The target is a coat protein from an unclassified virus.

Target sequence: MTRRTKKRANTTKTMEKALVTAMERLTTKRRVPRKKGCARVAEGEMVLRREEMLVDVTLSANKTDSTGSVVLALANFPWLKTVAGSFERYKWKRLNIHWRAAGGFNKGGLIAVGMDWSNQLSSAYTRQTLTSASERQKVLSLTPHMSLPISSTSINKTLGLPIKMLNSRNWYDAAKTDDEGAVGAIRYSAKCDSDTVERFIGEIWVDYEVVLQGTRA

Starting minibinder sequence: SLREVVFEVARDIMRNLARVYDPFAADPNASMQFLFRVRAEGAEVSDELRRMLLELLAAVERNLPVEATLDEEEDDDGGGNREFRIRIRKLHQ

All structures and outcomes here are a model's predictions, plausible but untested by experiment.

## Design 1: P23→S/S31→E/L64→F

We begin with three substitutions in the binder, P23→S/S31→E/L64→F, and predicted binding stays about the same. In the first helix, proline 23 rests against the target's W79 and V83, which serine only grazes. On the strand, glutamate 31 keeps the backbone hydrogen bond to the target's R49 and adds a salt bridge. Phenylalanine 64, in a loop, meets the target's M15 as leucine does. Gains and losses may cancel, but we cannot separate them. The starting sequence remains the parent, the best design so far.

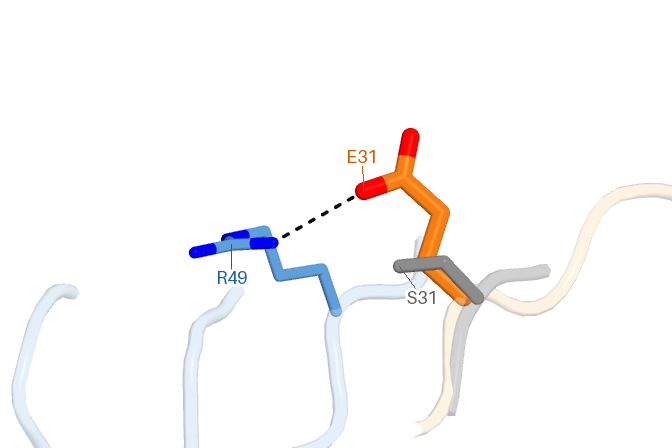
S31→E beside the target's R49, with the old side chain in gray, the new one in orange and the target in blue. Only one of the repeated predictions is pictured each time, with dashes for its possible hydrogen bonds; the description keeps to bonds found in a majority of the models.

## Design 2: A59→L

With A59→L, in the second helix, the binder is about as likely to bind, by the model. Alanine hardly reaches the target's A18 and A22, while leucine settles against A22. Elsewhere, the binder's R19 loses its hydrogen bonds to the backbone of the target's R216 and A217. The added packing brings no net advantage, and we keep the parent.

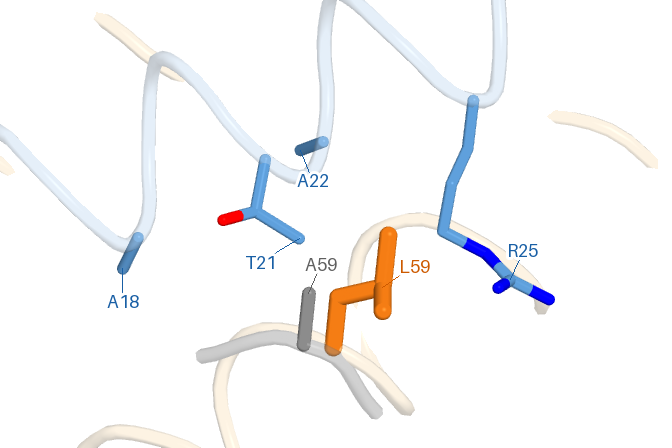
A59→L with the target's A18, T21, A22 and R25.

## Design 3: R37→K

On the strand, R37→K leaves the modelled interface essentially as good as before. Either residue pairs with the target's A42 through a backbone hydrogen bond, which probably explains why the two long, positive side chains are interchangeable. The parent stands.

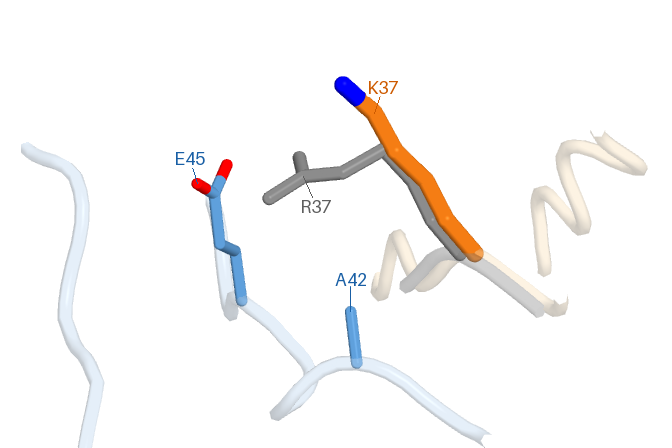
R37→K near the target's A42 and E45.

## Design 4: F34→Y

Staying on the strand, F34→Y is predicted to boost binding. Both rings lie against the target's G44, E45 and M46. Tyrosine adds a hydroxyl, which can suit a partly exposed site, but we see no new hydrogen bond to the target, so the contacts do not explain the gain. This design becomes the parent.

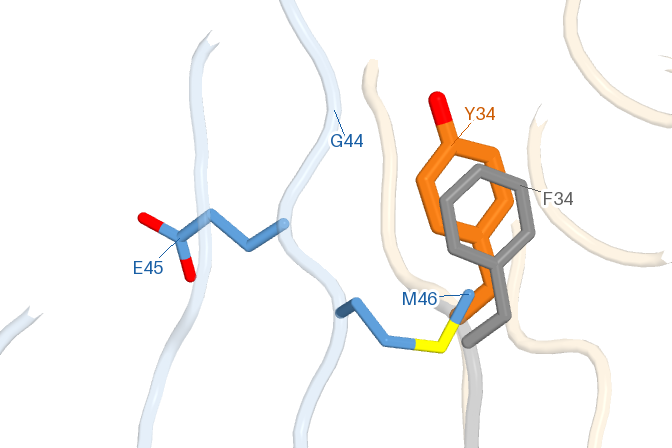
F34→Y alongside the target's G44, E45 and M46.

## Design 5: I13→R

What about I13→R, in the first helix? Predicted binding hardly moves. Isoleucine has no consistent target contact in this parent, whereas arginine reaches the target's T215 and hydrogen-bonds to the backbone of its A42. Meanwhile, the binder's N16 loses a hydrogen bond to that same T215, and other contacts along the helix shift. This looks like an even trade, and we keep isoleucine.

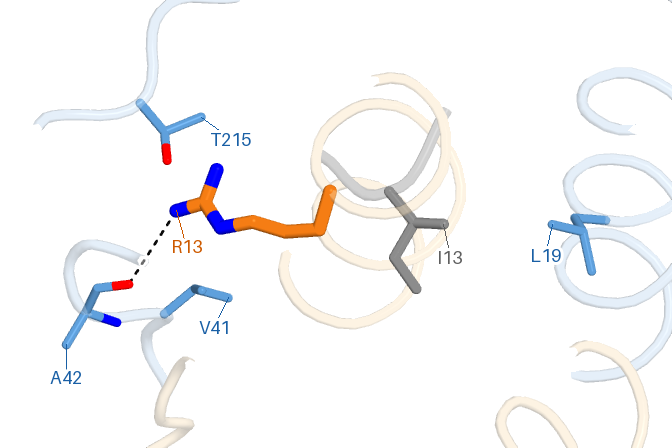
I13→R among the target's L19, V41, A42 and T215.

## Design 6: F24→E/E48→L/R62→D

The combination F24→E/E48→L/R62→D makes the binder far less likely to bind, by the model. It can no longer be placed reliably on the target, so we have only the old contacts to reason from.

In the parent, the binder's F24 lies against the target's W79, a hydrophobic partner poorly suited to glutamate. In the second helix, the binder's E48 forms a salt bridge with the target's R30, which leucine cannot do. Aspartate at 62 looks reasonable, since it removes a positive charge near the target's R25. The first two substitutions are the natural suspects, but neither is tested alone. All three are dropped.

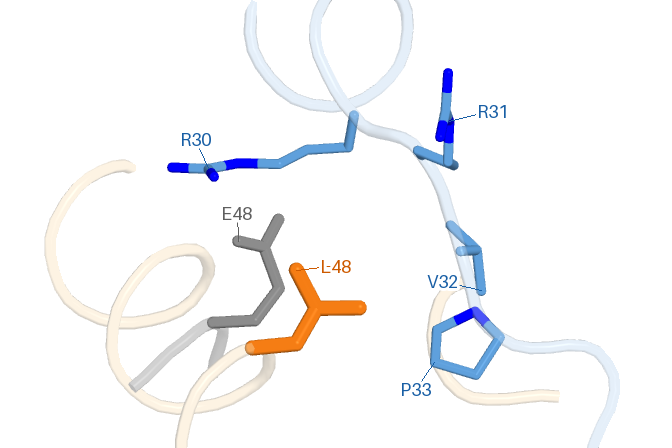
E48→L with the target's R30, R31, V32 and P33.

## Design 7: R19→A

Now we take R19→A, in the first helix, and the modelled interface improves greatly. Arginine looks busy here: it touches the target's S86 and T215, and hydrogen-bonds to S86 and the backbone of R216. Alanine instead sits against the target's F87, and the binder's N16 gains packing against the target's T215.

Why might the smaller residue do better? Arginine is costly to immobilize and strip of water, and its hydrogen bonds may not repay that cost. A methyl group plausibly lets the helix fit snugly against the aromatic ring. We carry A19 forward in the new parent.

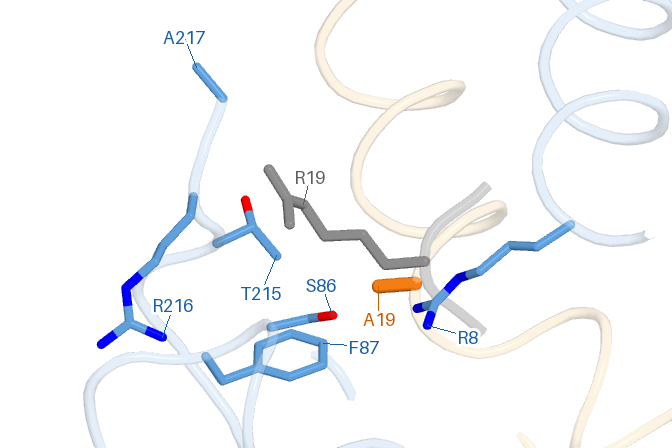
R19→A with target residues including S86, F87, T215 and R216.

## Design 8: F24→V/Q33→E/F36→L

Together, F24→V/Q33→E/F36→L are predicted to boost binding. Valine 24 gives up the target's L48 but keeps a hydrophobic contact with its W79. On the strand, glutamate 33 preserves the backbone pairing with the target's V47 and adds a salt bridge to its R49, which neutral glutamine cannot make. Leucine 36 nestles against the target's V41, where phenylalanine only brushes past.

The binder's D12 also gains a hydrogen bond to the backbone of the target's G44, while some strand packing is lost. Charge pairing and a better fit could both contribute, but no substitution can take the credit alone. All three enter the parent.

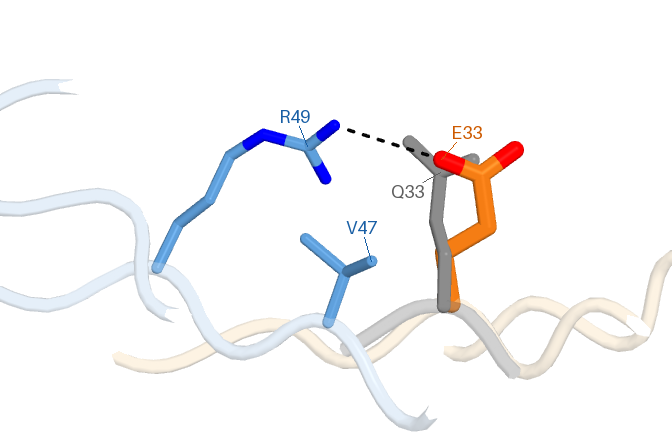
Q33→E beside the target's V47 and R49.

## Design 9: E41→Y

Further along the strand, E41→Y has little effect on predicted binding. Both residues touch the target's C38 and pair with its backbone, and tyrosine also reaches the target's A39. The shared backbone bond may matter more than the extra surface. The parent is unchanged.

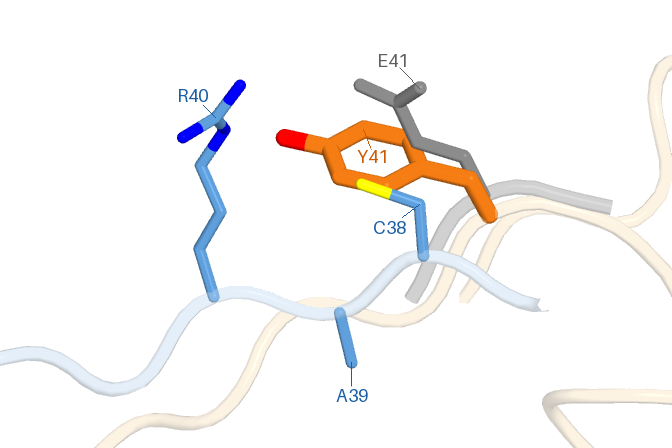
E41→Y with the target's C38, A39 and R40.

## Design 10: M14→V

Back in the first helix, M14→V leaves the modelled interface about level with the parent's. Valine keeps methionine's contacts with the target's E16 and L19 and adds one with its M15. A shorter hydrophobic side chain seems sufficient but no better, so methionine stays.

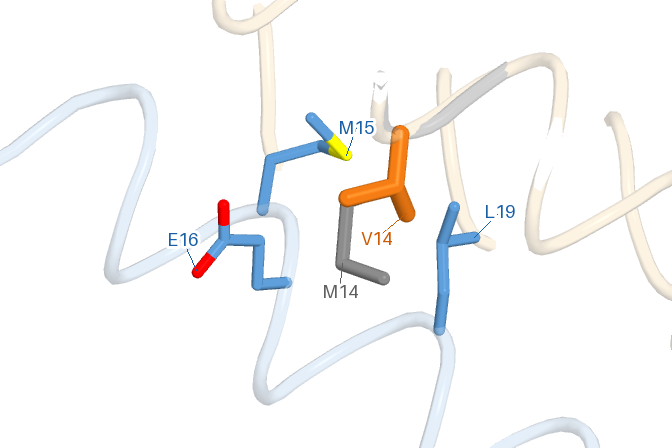
M14→V facing the target's M15, E16 and L19.

## Design 11: A30→D

In the loop before the strand, A30→D is predicted to diminish binding sharply. Alanine tucks against the target's R50 and W79. Aspartate gains a salt bridge to R50 but loses W79, and the binder's P23 also comes away from the target's W79 and V83. The hydrogen bond from the binder's D12 disappears too.

A likely reading is that a charge beside this hydrophobic patch unsettles the packing, at a cost that the salt bridge and scattered new contacts cannot cover. We keep alanine.

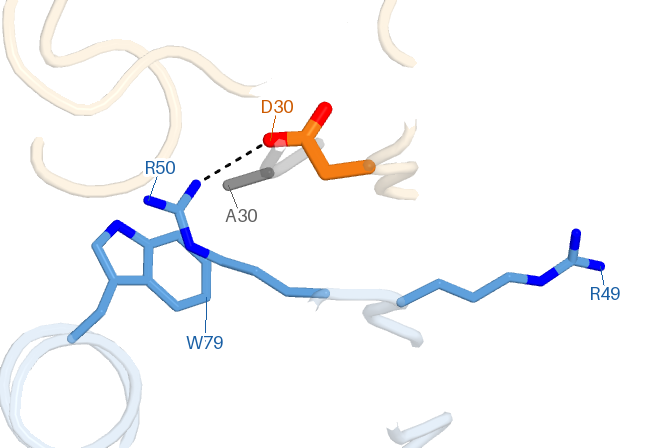
A30→D near the target's R49, R50 and W79.

## Design 12: V38→M

By the model, the strand substitution V38→M makes binding neither more nor less likely. Both side chains lean on the target's V41, and the longer methionine finds no additional partner. We stay with the parent.

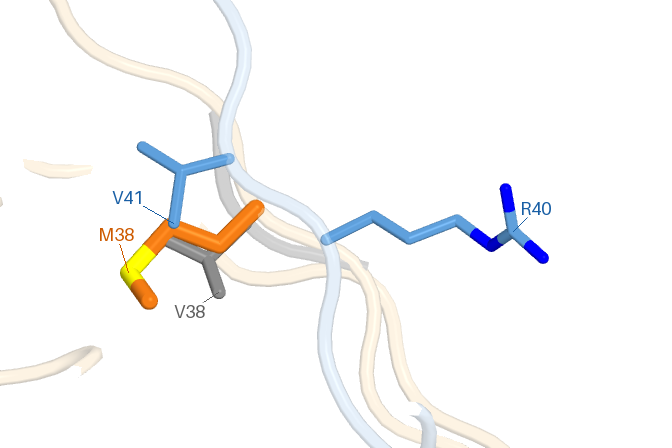
V38→M beside the target's R40 and V41.

## Design 13: L2→K

At the start of the first helix, L2→K leaves predicted binding much as it is. Leucine skims the target's A39, while lysine lies against its P33. This position is probably peripheral enough to accept either chemistry, and the substitution is not kept.

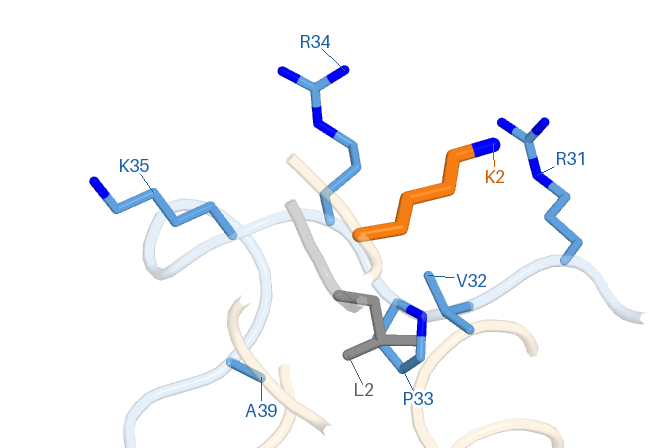
L2→K with the target's R31 through K35 and A39.

## Design 14: A59→L

Here is A59→L on the current parent, and the modelled interface holds steady. Where alanine makes only glancing contact, leucine now meets the target's A18, L19 and A22. The binder's R62 also no longer sits close to the like-charged R25 of the target. These favorable-looking changes do not explain the flat result, but on both parents extra bulk here earns nothing. Alanine remains.

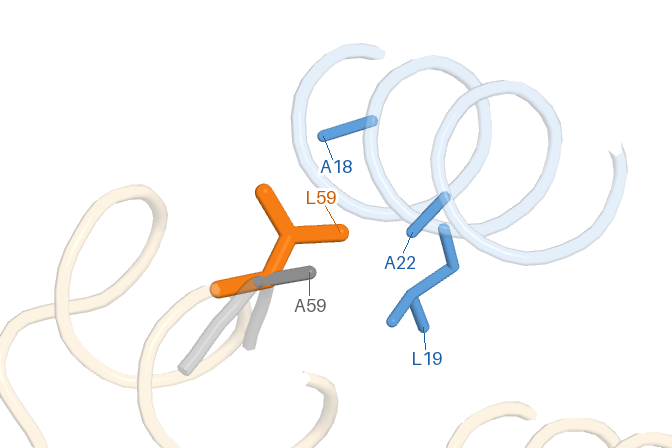
A59→L facing the target's A18, L19 and A22.

## Design 15: L17→K/R39→Y/E41→A

With L17→K/R39→Y/E41→A, the modelled interface deteriorates severely, and no dependable bound arrangement emerges. In the parent, L17 in the binder's first helix rests on the target's M15, while strand residues R39 and E41 pair with the backbone of the target's R40 and C38.

Lysine may put a charge into a hydrophobic contact. Tyrosine and alanine can still make backbone bonds, though the ring may fit poorly and alanine is a weak strand former. We cannot assign the blame, and the parent stands.

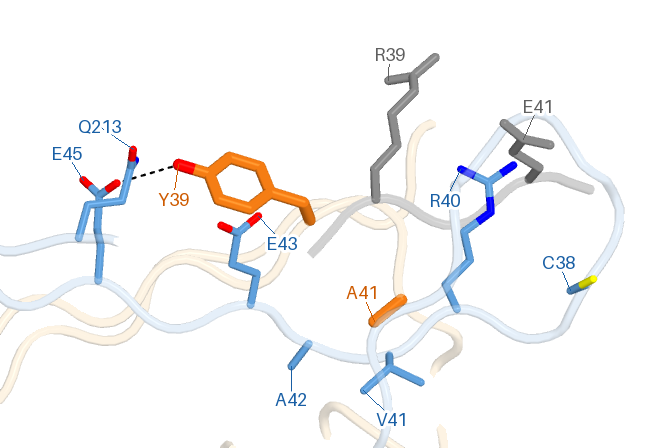
R39→Y/E41→A with target residues including C38, R40, V41 and A42.

## What this target wants

The best design overall is design 8, which carries R19→A/F24→V/Q33→E/F34→Y/F36→L. By the model, it is far more likely to bind than the starting sequence, and its interface is predicted with confidence.

Its sequence: SLREVVFEVARDIMRNLAAVYDPVAADPNASMEYLLRVRAEGAEVSDELRRMLLELLAAVERNLPVEATLDEEEDDDGGGNREFRIRIRKLHQ

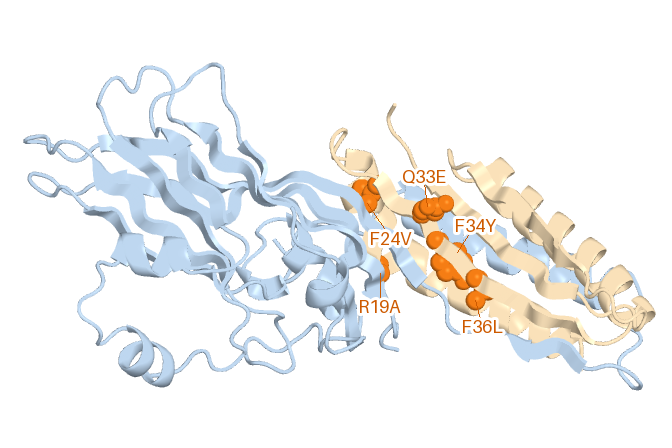
The whole final complex, with the target in pale blue, the binder in pale orange and the side chains that differ from the start as orange spheres.

The predictions favor a binder strand whose alternating positions from 31 to 41 pair with the target's backbone from R49 back to C38. Along it they favor tyrosine at 34, against the target's M46. They also favor, as a group, glutamate at 33 facing the target's R49, leucine at 36 on its V41 and, in the first helix, valine at 24 on its W79.

That helix supplies much of the hydrophobic surface. Binder positions 6, 7, 10, 13, 14 and 17 cover the target's M15, L19 and M23. The binder's A19, V20, P23 and V24, with A30 in the loop, cover the target's W79, V83 and F87. The clearest predicted preferences are for small, uncharged alanine at 19 and 30.

The predictions argue against arginine at 19 and aspartate at 30, despite the polar bonds they make. More tentatively, since these substitutions come in groups, they argue against charges at 17 and 24. Larger side chains at 38, 41 and 59 are tolerated but bring no predicted gain.